A nanobody against a TlpA disulfide reductase

The starting design is a 125-residue nanobody that sits with all three CDR loops and part of its framework against a TlpA disulfide reductase family protein from Pseudoteredinibacter. The structures are computed, and every verdict on binding is a prediction from a modelled interface, with nothing measured.

Target: MKTPTFAACVMSILLFSHSLWSSSLDLSHYRGQVVYLDFWASWCVPCKKSFPWMNQIHKKYADKGLNIIAVSVDDSSEAMNSFLDQHPAQFTVIHDQDKTLSSRYPLIGMPTSFLYDTEGKLVGSYPGYNPKTKEKIETQLNTLLIPKPQ

Starting nanobody: QVQLQESGGGLVQAGGSLRLSCAASGRTSNIYSMGWFRQAPGKEREFVATIFWSGGRTYYTDSVKGRFTISRDNAKNTVYLQMNSLKPDDTAVYYCAARQDIEDDDGGYTSDLYWGQGTQVTVSS

Co-folded model of the target and the binder:
């Protein structure tokens, strides 16, 4: 009688390609809301002023249909998170580390923001942050979100 | 106020190269960013490229990415746009633009854009 049973375990090594998951913003997901899209960075000195102000407009308008989405163009999550520790956000923050989203926008200042109405139509573009742009944004938000008496 | 003077425009064959310069003068100590815009006949002025003074970060519009390079010389307060592989669609008046910091105790603001006079770039087929 001659049968040693040899169980050969074949370990299949699965080679996984890592797909880089990317953050992408689909504005059609926000239909019915006014979207304030803000591009910022930890190296952006005016962003130190705009973040507390964005918290204020979030508090004022979020229950009236405003959605603030702040997109960091920082090279590292460490730099972004260090800024957020000093300047907390009460609104949505996205890290566009690979620049896929930000490369679709004309970033001619930092911060640069874009305002979309409830139908996803671009209604404002605001490069930079100063008292003049702040006033323009606040006026437009009031127009979009506060019904006028008849 | 900062004042901007462009130079280096001209006529060039398709596939050729051109280098634009923008010299900043007057009040230059607080330059935040400089960049280039262009305006073709009958079209709106469009963004081309920006360079930020903090960290020298650059941004480009998609149609020039890989062909155009923005750079700076801080000692001269001058920004350059190296334009390679030029196409007839690149024909436009190119405008230099700048922003300055308006600093206070807890950060700063940005100015409105300051504009140069523009320089013509013509790319013949």

Both chains are numbered sequentially, without an antibody scheme. The nanobody's framework residues Phe37 and Phe47 rest on Ile108, in the target loop running from Pro106 to Pro111. CDR1 touches the target's Pro46 and Met110, and CDR2 covers its Trp43. CDR3 lies along target residues Pro127 to Pro131 and forms salt bridges with Lys49 and Lys132. Each step makes one mutation in the current lead, the best design so far.

1. The nanobody's Tyr109, in CDR3, lies against the target's Lys49, Tyr129, Asn130 and Pro131. What does Tyr109→Phe do? The modelled interaction gets weaker. Phenylalanine touches the same four residues, while elsewhere the binder's Arg99 loses a hydrogen bond and Ser33 and Lys65 each gain one. These contacts do not explain the decline.

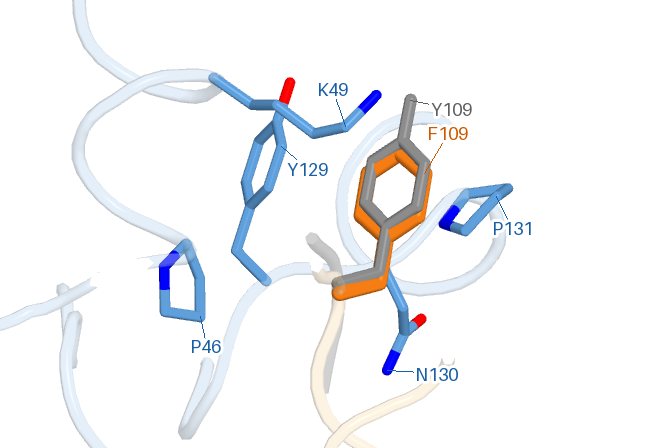
Tyr109→Phe, with the old side chain in gray, the new one in orange, and target residues Pro46, Lys49, Tyr129, Asn130 and Pro131 in blue. Each close-up shows one of several predicted models, with close polar atoms joined by dashes; the text follows the consensus of the predictions, so the two can differ.

2. How does Phe52→Trp fare, where the CDR2 phenylalanine meets the target's Trp43, Gly109 and Met110? The modelled interaction becomes much weaker, and the nanobody can no longer be placed reliably. The larger indole ring may not fit between the target's tryptophan and the neighboring loop.

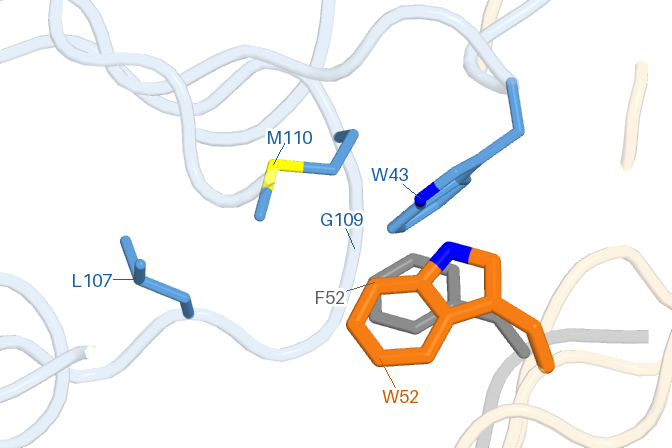
Phe52→Trp beside target residues Trp43, Leu107, Gly109 and Met110.

3. Gly107 in the binder's CDR3 only grazes the target's Val45 and Lys49. What follows from Gly107→Leu? The result is a weaker modelled interaction, with no dependable pose. Glycine allows backbone angles that leucine disfavors, so the mutation may disturb the shape of the loop.

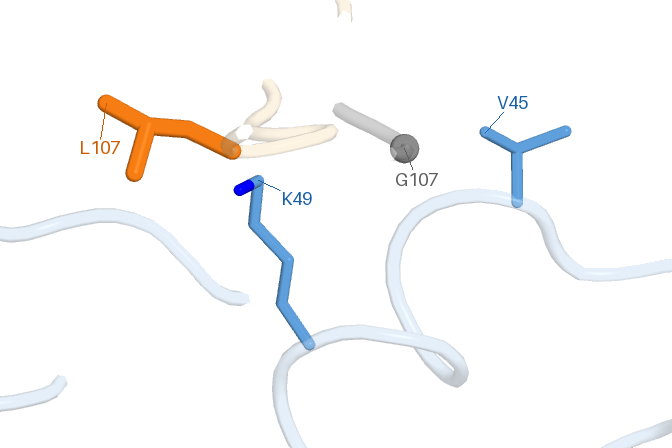
Gly107→Leu, with the variant laid onto the earlier design's pose, near target residues Val45 and Lys49.

4. What happens with Leu113→Trp, at a CDR3 position in faint contact with the target's Ile108? The modelled interaction weakens sharply, and the placement of the binder becomes uncertain. A light contact need not mean spare room, and tryptophan probably crowds either the target loop or the nanobody itself.

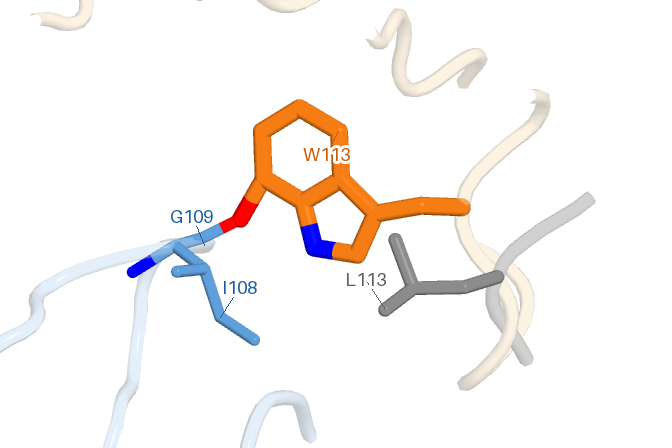
Leu113→Trp near target residues Ile108 and Gly109.

5. Ser54 in CDR2 just brushes the target's Trp43. What is the effect of Ser54→His? The modelled interaction gets stronger, and this variant becomes the current lead. Histidine now lies against Trp43, plausibly because its flat ring covers more of the indole than serine can. The binder's Arg57 leaves Trp43 for the target's Lys99, and Phe52 adds a contact with the target's Leu107, although Tyr32 and Arg99 each give up a contact.

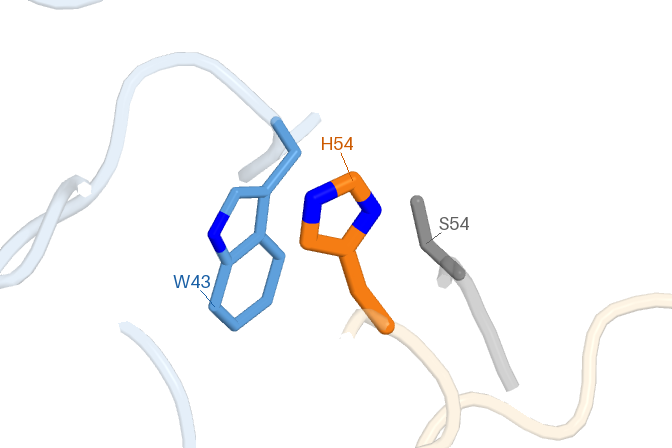
Ser54→His beside the target's Trp43.

6. Arg57 in CDR2 now rests against the target's Lys99, putting two positive charges close together. How does Arg57→Tyr turn out? The modelled interaction is far weaker. Tyrosine settles on the target's Trp43, but the pose shifts. The binder's Lys65 loses its hydrogen bond to the target's Ser103, and Asp104 loses its salt bridge to the target's Lys49. Those losses may outweigh any relief of charge repulsion.

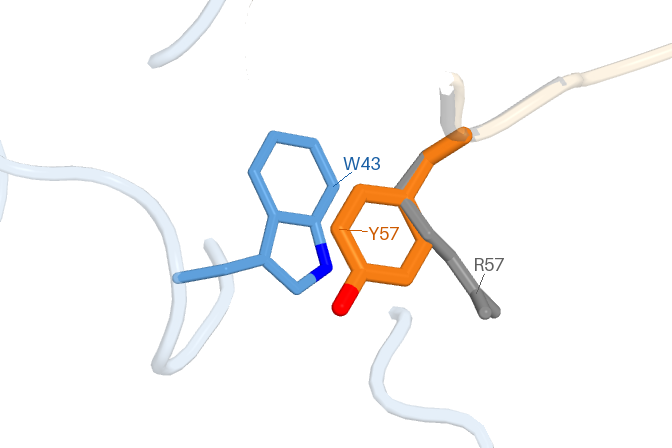
Arg57→Tyr, with the old binder laid onto the new pose, beside the target's Trp43.

7. What comes of Arg99→Glu, which reverses the charge of a CDR3 residue only skimming the target's Ile108, Gly109 and Pro127? The modelled interaction strengthens, so Glu99 joins His54 in the current lead. Glutamate fits against the target's Gly109 and Met110 and hydrogen bonds to the Met110 backbone. A carboxylate is a good acceptor for an exposed backbone NH, which probably explains the gain. The binder's Ser33 also bonds to the target's Ile108 backbone, and Tyr32 meets the target's Val45 and Pro46, though some other CDR3 contacts lapse.

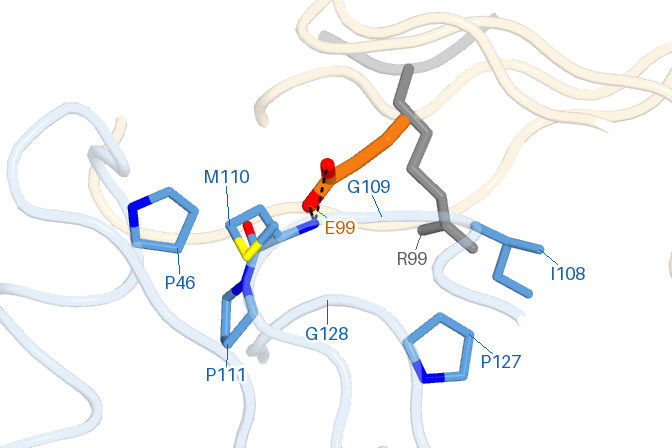
Arg99→Glu with target residues Pro46, Ile108, Gly109, Met110, Pro111, Pro127 and Gly128.

8. Ser33 in CDR1 now holds that hydrogen bond to the backbone of the target's Ile108. What does Ser33→Gln bring? A much weaker modelled interaction results, without a trustworthy pose. Glutamine can also form hydrogen bonds, but it is likely too long for a gap that a short hydroxyl side chain already spans.

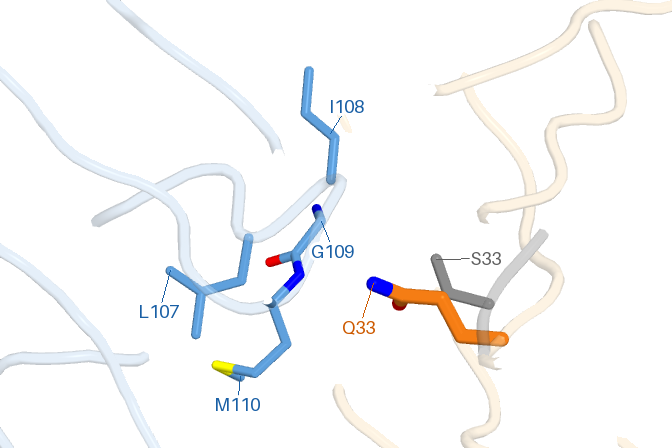
Ser33→Gln beside target residues Leu107, Ile108, Gly109 and Met110.

9. How does the design respond to Tyr59→Asn, where the CDR2 tyrosine covers the target's Ser102, Ser103 and Leu107? The modelled interaction weakens greatly. Asparagine bonds to the backbone of the target's Tyr105 but gives up the ring's packing, and the binder's Thr50 loses its bond to the target's Leu107. New hydrogen bonds, including ones from the binder's His54 and Arg57, seem a poor exchange for that broad surface.

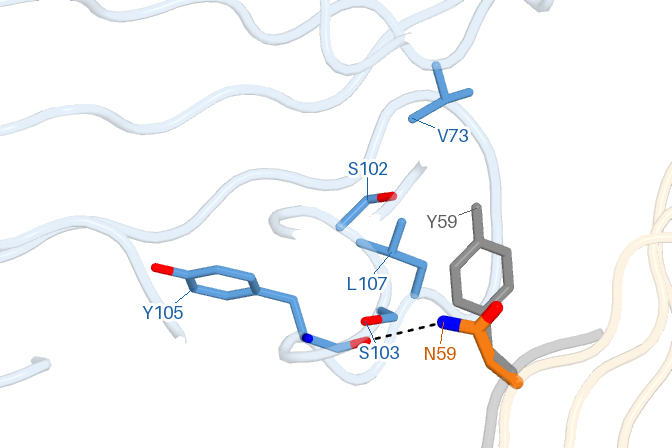
Tyr59→Asn with target residues Val73, Ser102, Ser103, Tyr105 and Leu107.

10. Ser111 in CDR3 bonds to the target's Tyr129 backbone through both its main chain and its hydroxyl, and its main chain also bonds to the target's Asn130. What happens with Ser111→Tyr? The modelled interaction becomes far weaker. All these bonds disappear, leaving tyrosine in marginal contact with the target's Pro127, and the binder's Glu99 no longer packs against the target's Met110. The ring probably keeps the two backbones apart.

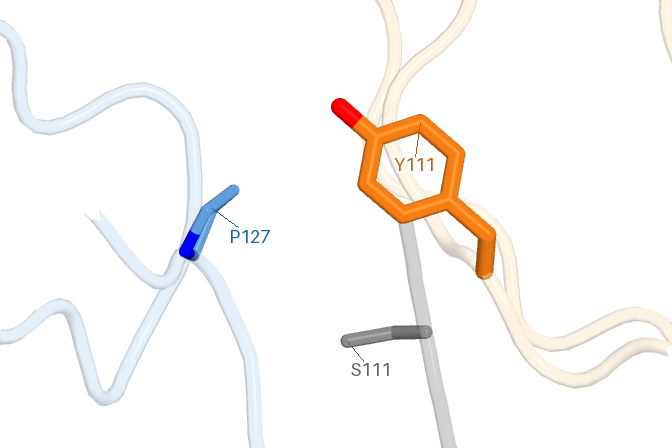
Ser111→Tyr, with the old binder laid onto the new pose, near the target's Pro127.

11. In the current lead, the binder's Tyr109 lies on the target's Val45, Lys48 and Lys49. Where does Tyr109→Val leave the design? The modelled interaction gets much weaker. Valine touches the target's Val45 and Pro46 but neither lysine, and the binder's Tyr32 loses its hold on Val45 and Pro46. This short, branched side chain may lack the reach to cover Lys49, and may intrude where Tyr32 sat.

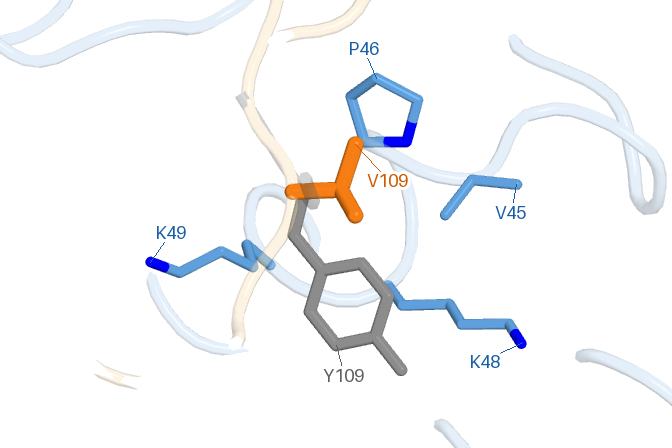
Tyr109→Val beside target residues Val45, Pro46, Lys48 and Lys49.

12. What is the effect of Phe52→Gln, now that the binder's phenylalanine touches the target's Trp43, Leu107, Gly109 and Met110? The modelled interaction stays about the same, and the current lead is kept. Glutamine merely grazes the target's Leu107, but the pose shifts and the binder's Tyr32 moves onto the target's Trp43, Ile108 and Gly109. That ring appears to stand in for the missing one. Taken with step 2, this suggests position 52 tolerates a slimmer side chain better than a bulkier one.

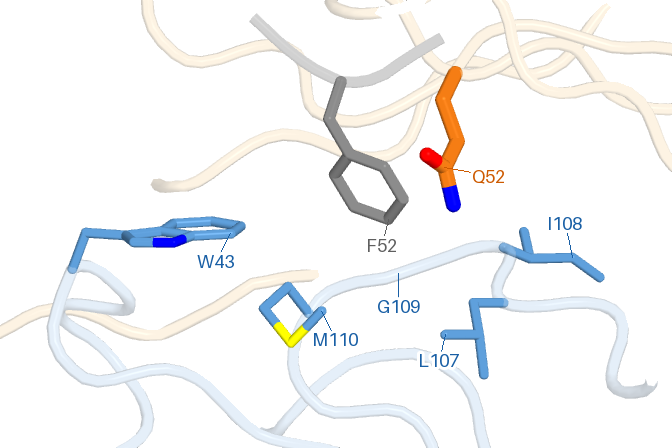
Phe52→Gln with target residues Trp43, Leu107, Ile108, Gly109 and Met110.

13. Asp105 in CDR3 has no consistent contact with the target. What does Asp105→Ser do? It makes the modelled interaction weaker. Serine has no lasting contact either, and the one difference is a new bond from the binder's Arg57 to the target's Val73 backbone. The contacts offer no explanation, though the aspartate might support the loop's shape or complement the lysine-rich target surface from a distance.

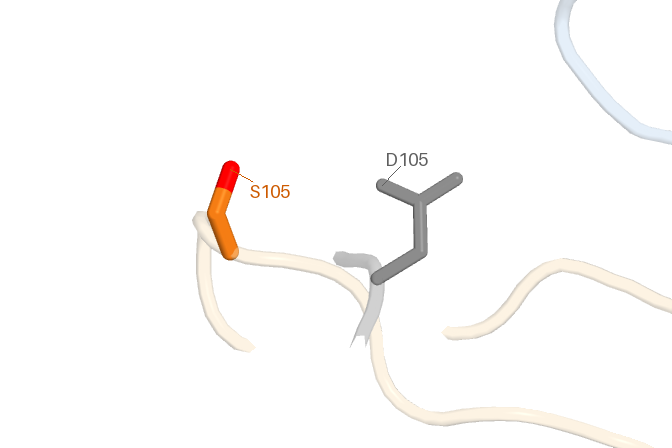
Asp105→Ser, with the old binder laid onto the new pose and no target residue close enough to be drawn.

14. How does Asp112→Ser fare, at a CDR3 position that lightly touches the target's Asn130 and Lys132? The modelled interaction weakens by a large margin. Serine gains a hydrogen bond to the target's Asn130, while the binder's Ile102 loses its packing there. Removing a negative charge near Lys132, its salt-bridge partner in the starting design, may contribute, but the contacts do not account well for so large a drop.

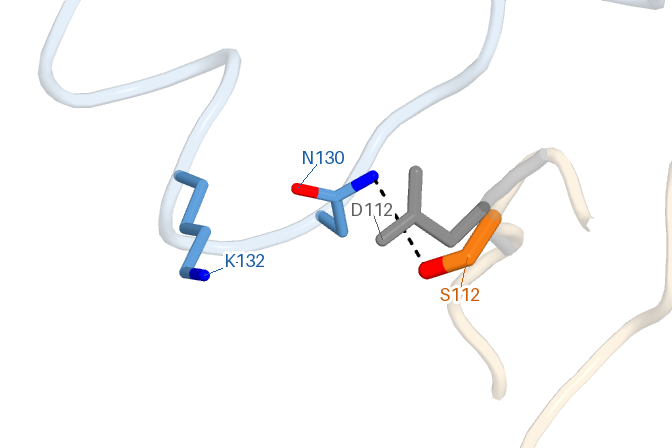
Asp112→Ser beside target residues Asn130 and Lys132.

15. What follows from Ser111→Leu, at the CDR3 serine that hydrogen bonds to the target's Tyr129 and Asn130? The modelled interaction is much weaker. Leucine nestles against the target's Pro46, Gly128 and Tyr129 and keeps the main-chain bond to Asn130, but both bonds to Tyr129 are gone. Together with step 10, this points to a site that needs a small hydroxyl side chain, for which extra nonpolar contact is no substitute.

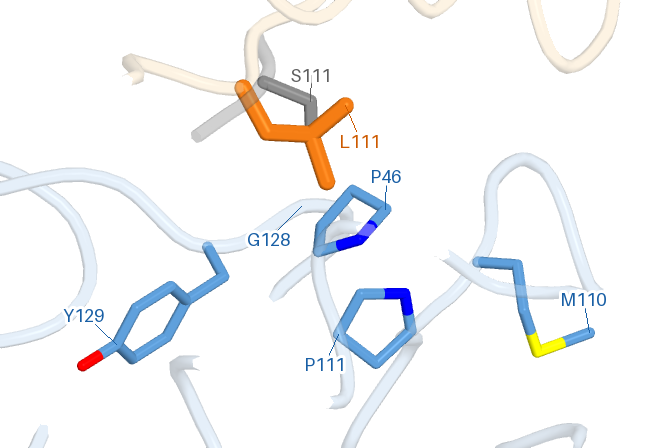
Ser111→Leu with target residues Pro46, Met110, Pro111, Gly128 and Tyr129.

16. The binder's Glu99 rests on the target's Gly109 and Met110 and bonds to the Met110 backbone. What comes of Glu99→Thr? The modelled interaction gets far weaker. Threonine still touches Gly109 but loses Met110 altogether, despite new contacts elsewhere in CDR3. It is probably too short to reach that backbone, and neither it nor the original arginine offers a carboxylate.

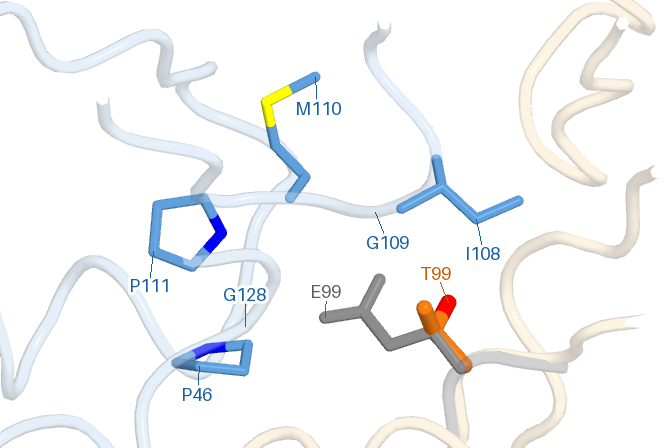
Glu99→Thr with target residues Pro46, Ile108, Gly109, Met110, Pro111 and Gly128.

17. How does Tyr109→Leu turn out, replacing the CDR3 ring that lies on the target's Val45, Lys48 and Lys49? The modelled interaction grows stronger, and Leu109 enters the current lead alongside His54 and Glu99. Leucine packs only against the target's Lys49, and other contacts hold steady, so the gain has no obvious source. Leucine may reach the lysine's hydrocarbon stem, as valine does not, while fitting more easily than tyrosine or phenylalanine, although phenylalanine was tried in an earlier design.

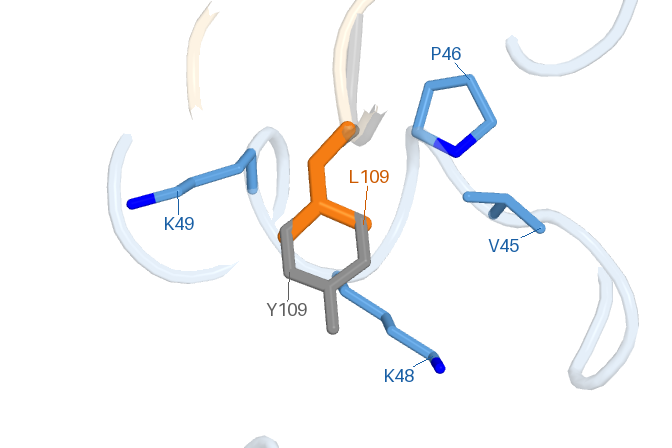
Tyr109→Leu beside target residues Val45, Pro46, Lys48 and Lys49.

18. The binder's Arg57 still lies against the target's Lys99, but now also forms a salt bridge with its Asp75 and a hydrogen bond to its Val73 backbone. What does Arg57→Tyr do in this setting? The modelled interaction is essentially unchanged, so the current lead keeps arginine. Tyrosine contacts the target's Trp43, Asp75 and Lys99 and hydrogen bonds to Asp75, apparently an even trade, while the binder's Leu109 slips off the target's Lys49. The same mutation was very costly in step 6, so its effect seems to depend on the rest of the interface.

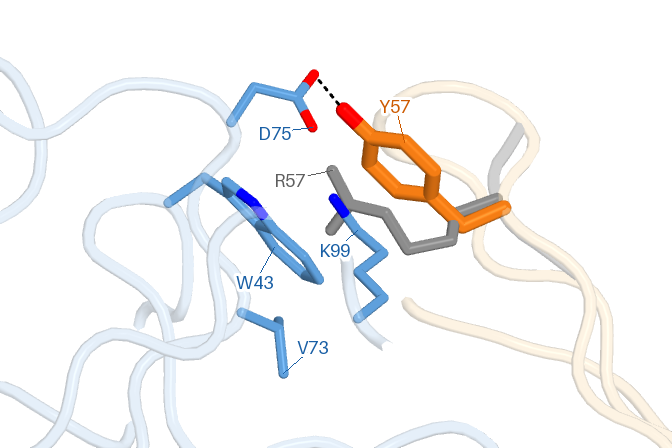
Arg57→Tyr with target residues Trp43, Val73, Asp75 and Lys99.

The best design overall carries Ser54→His, Arg99→Glu and Tyr109→Leu. Its modelled interaction is far stronger than that of the starting design, and its interface is predicted with confidence.

Final nanobody: QVQLQESGGGLVQAGGSLRLSCAASGRTSNIYSMGWFRQAPGKEREFVATIFWHGGRTYYTDSVKGRFTISRDNAKNTVYLQMNSLKPDDTAVYYCAAEQDIEDDDGGLTSDLYWGQGTQVTVSS

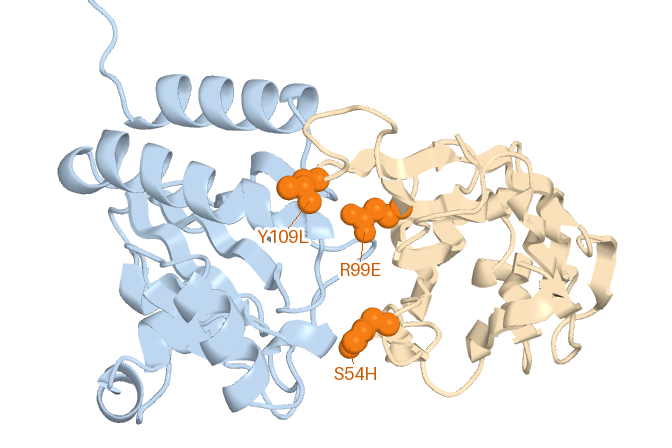
The whole final complex, with the target in pale blue, the binder in pale orange and the side chains that differ from the start as orange spheres.

The predictions favor a binder that reaches two stretches of target backbone with side chains of the right length. Along the target's Leu107 to Met110, the binder's Ser33, Thr50 and Glu99 supply hydrogen bonds, while Phe37 and Leu113 pack against the target's Ile108. Position 33 does best with a short hydroxyl side chain, and position 99 with a longer carboxylate. At the target's Tyr129 and Asn130, the small Ser111 lets the two main chains meet.

Around these anchors, the predictions favor a histidine ring at binder position 54 against the target's Trp43, a tyrosine at 59 over its Ser102, Ser103 and Leu107, and a leucine at 109 beside its Lys49. They also favor keeping the binder's Asp105 and Asp112, though the reasons are less clear. Position 52 accepts glutamine with a shift in pose, and 57 accepts tyrosine in the final design. The changes to avoid are added bulk at binder positions 33, 52, 107, 111 and 113, and short side chains at 59, 99 and 109.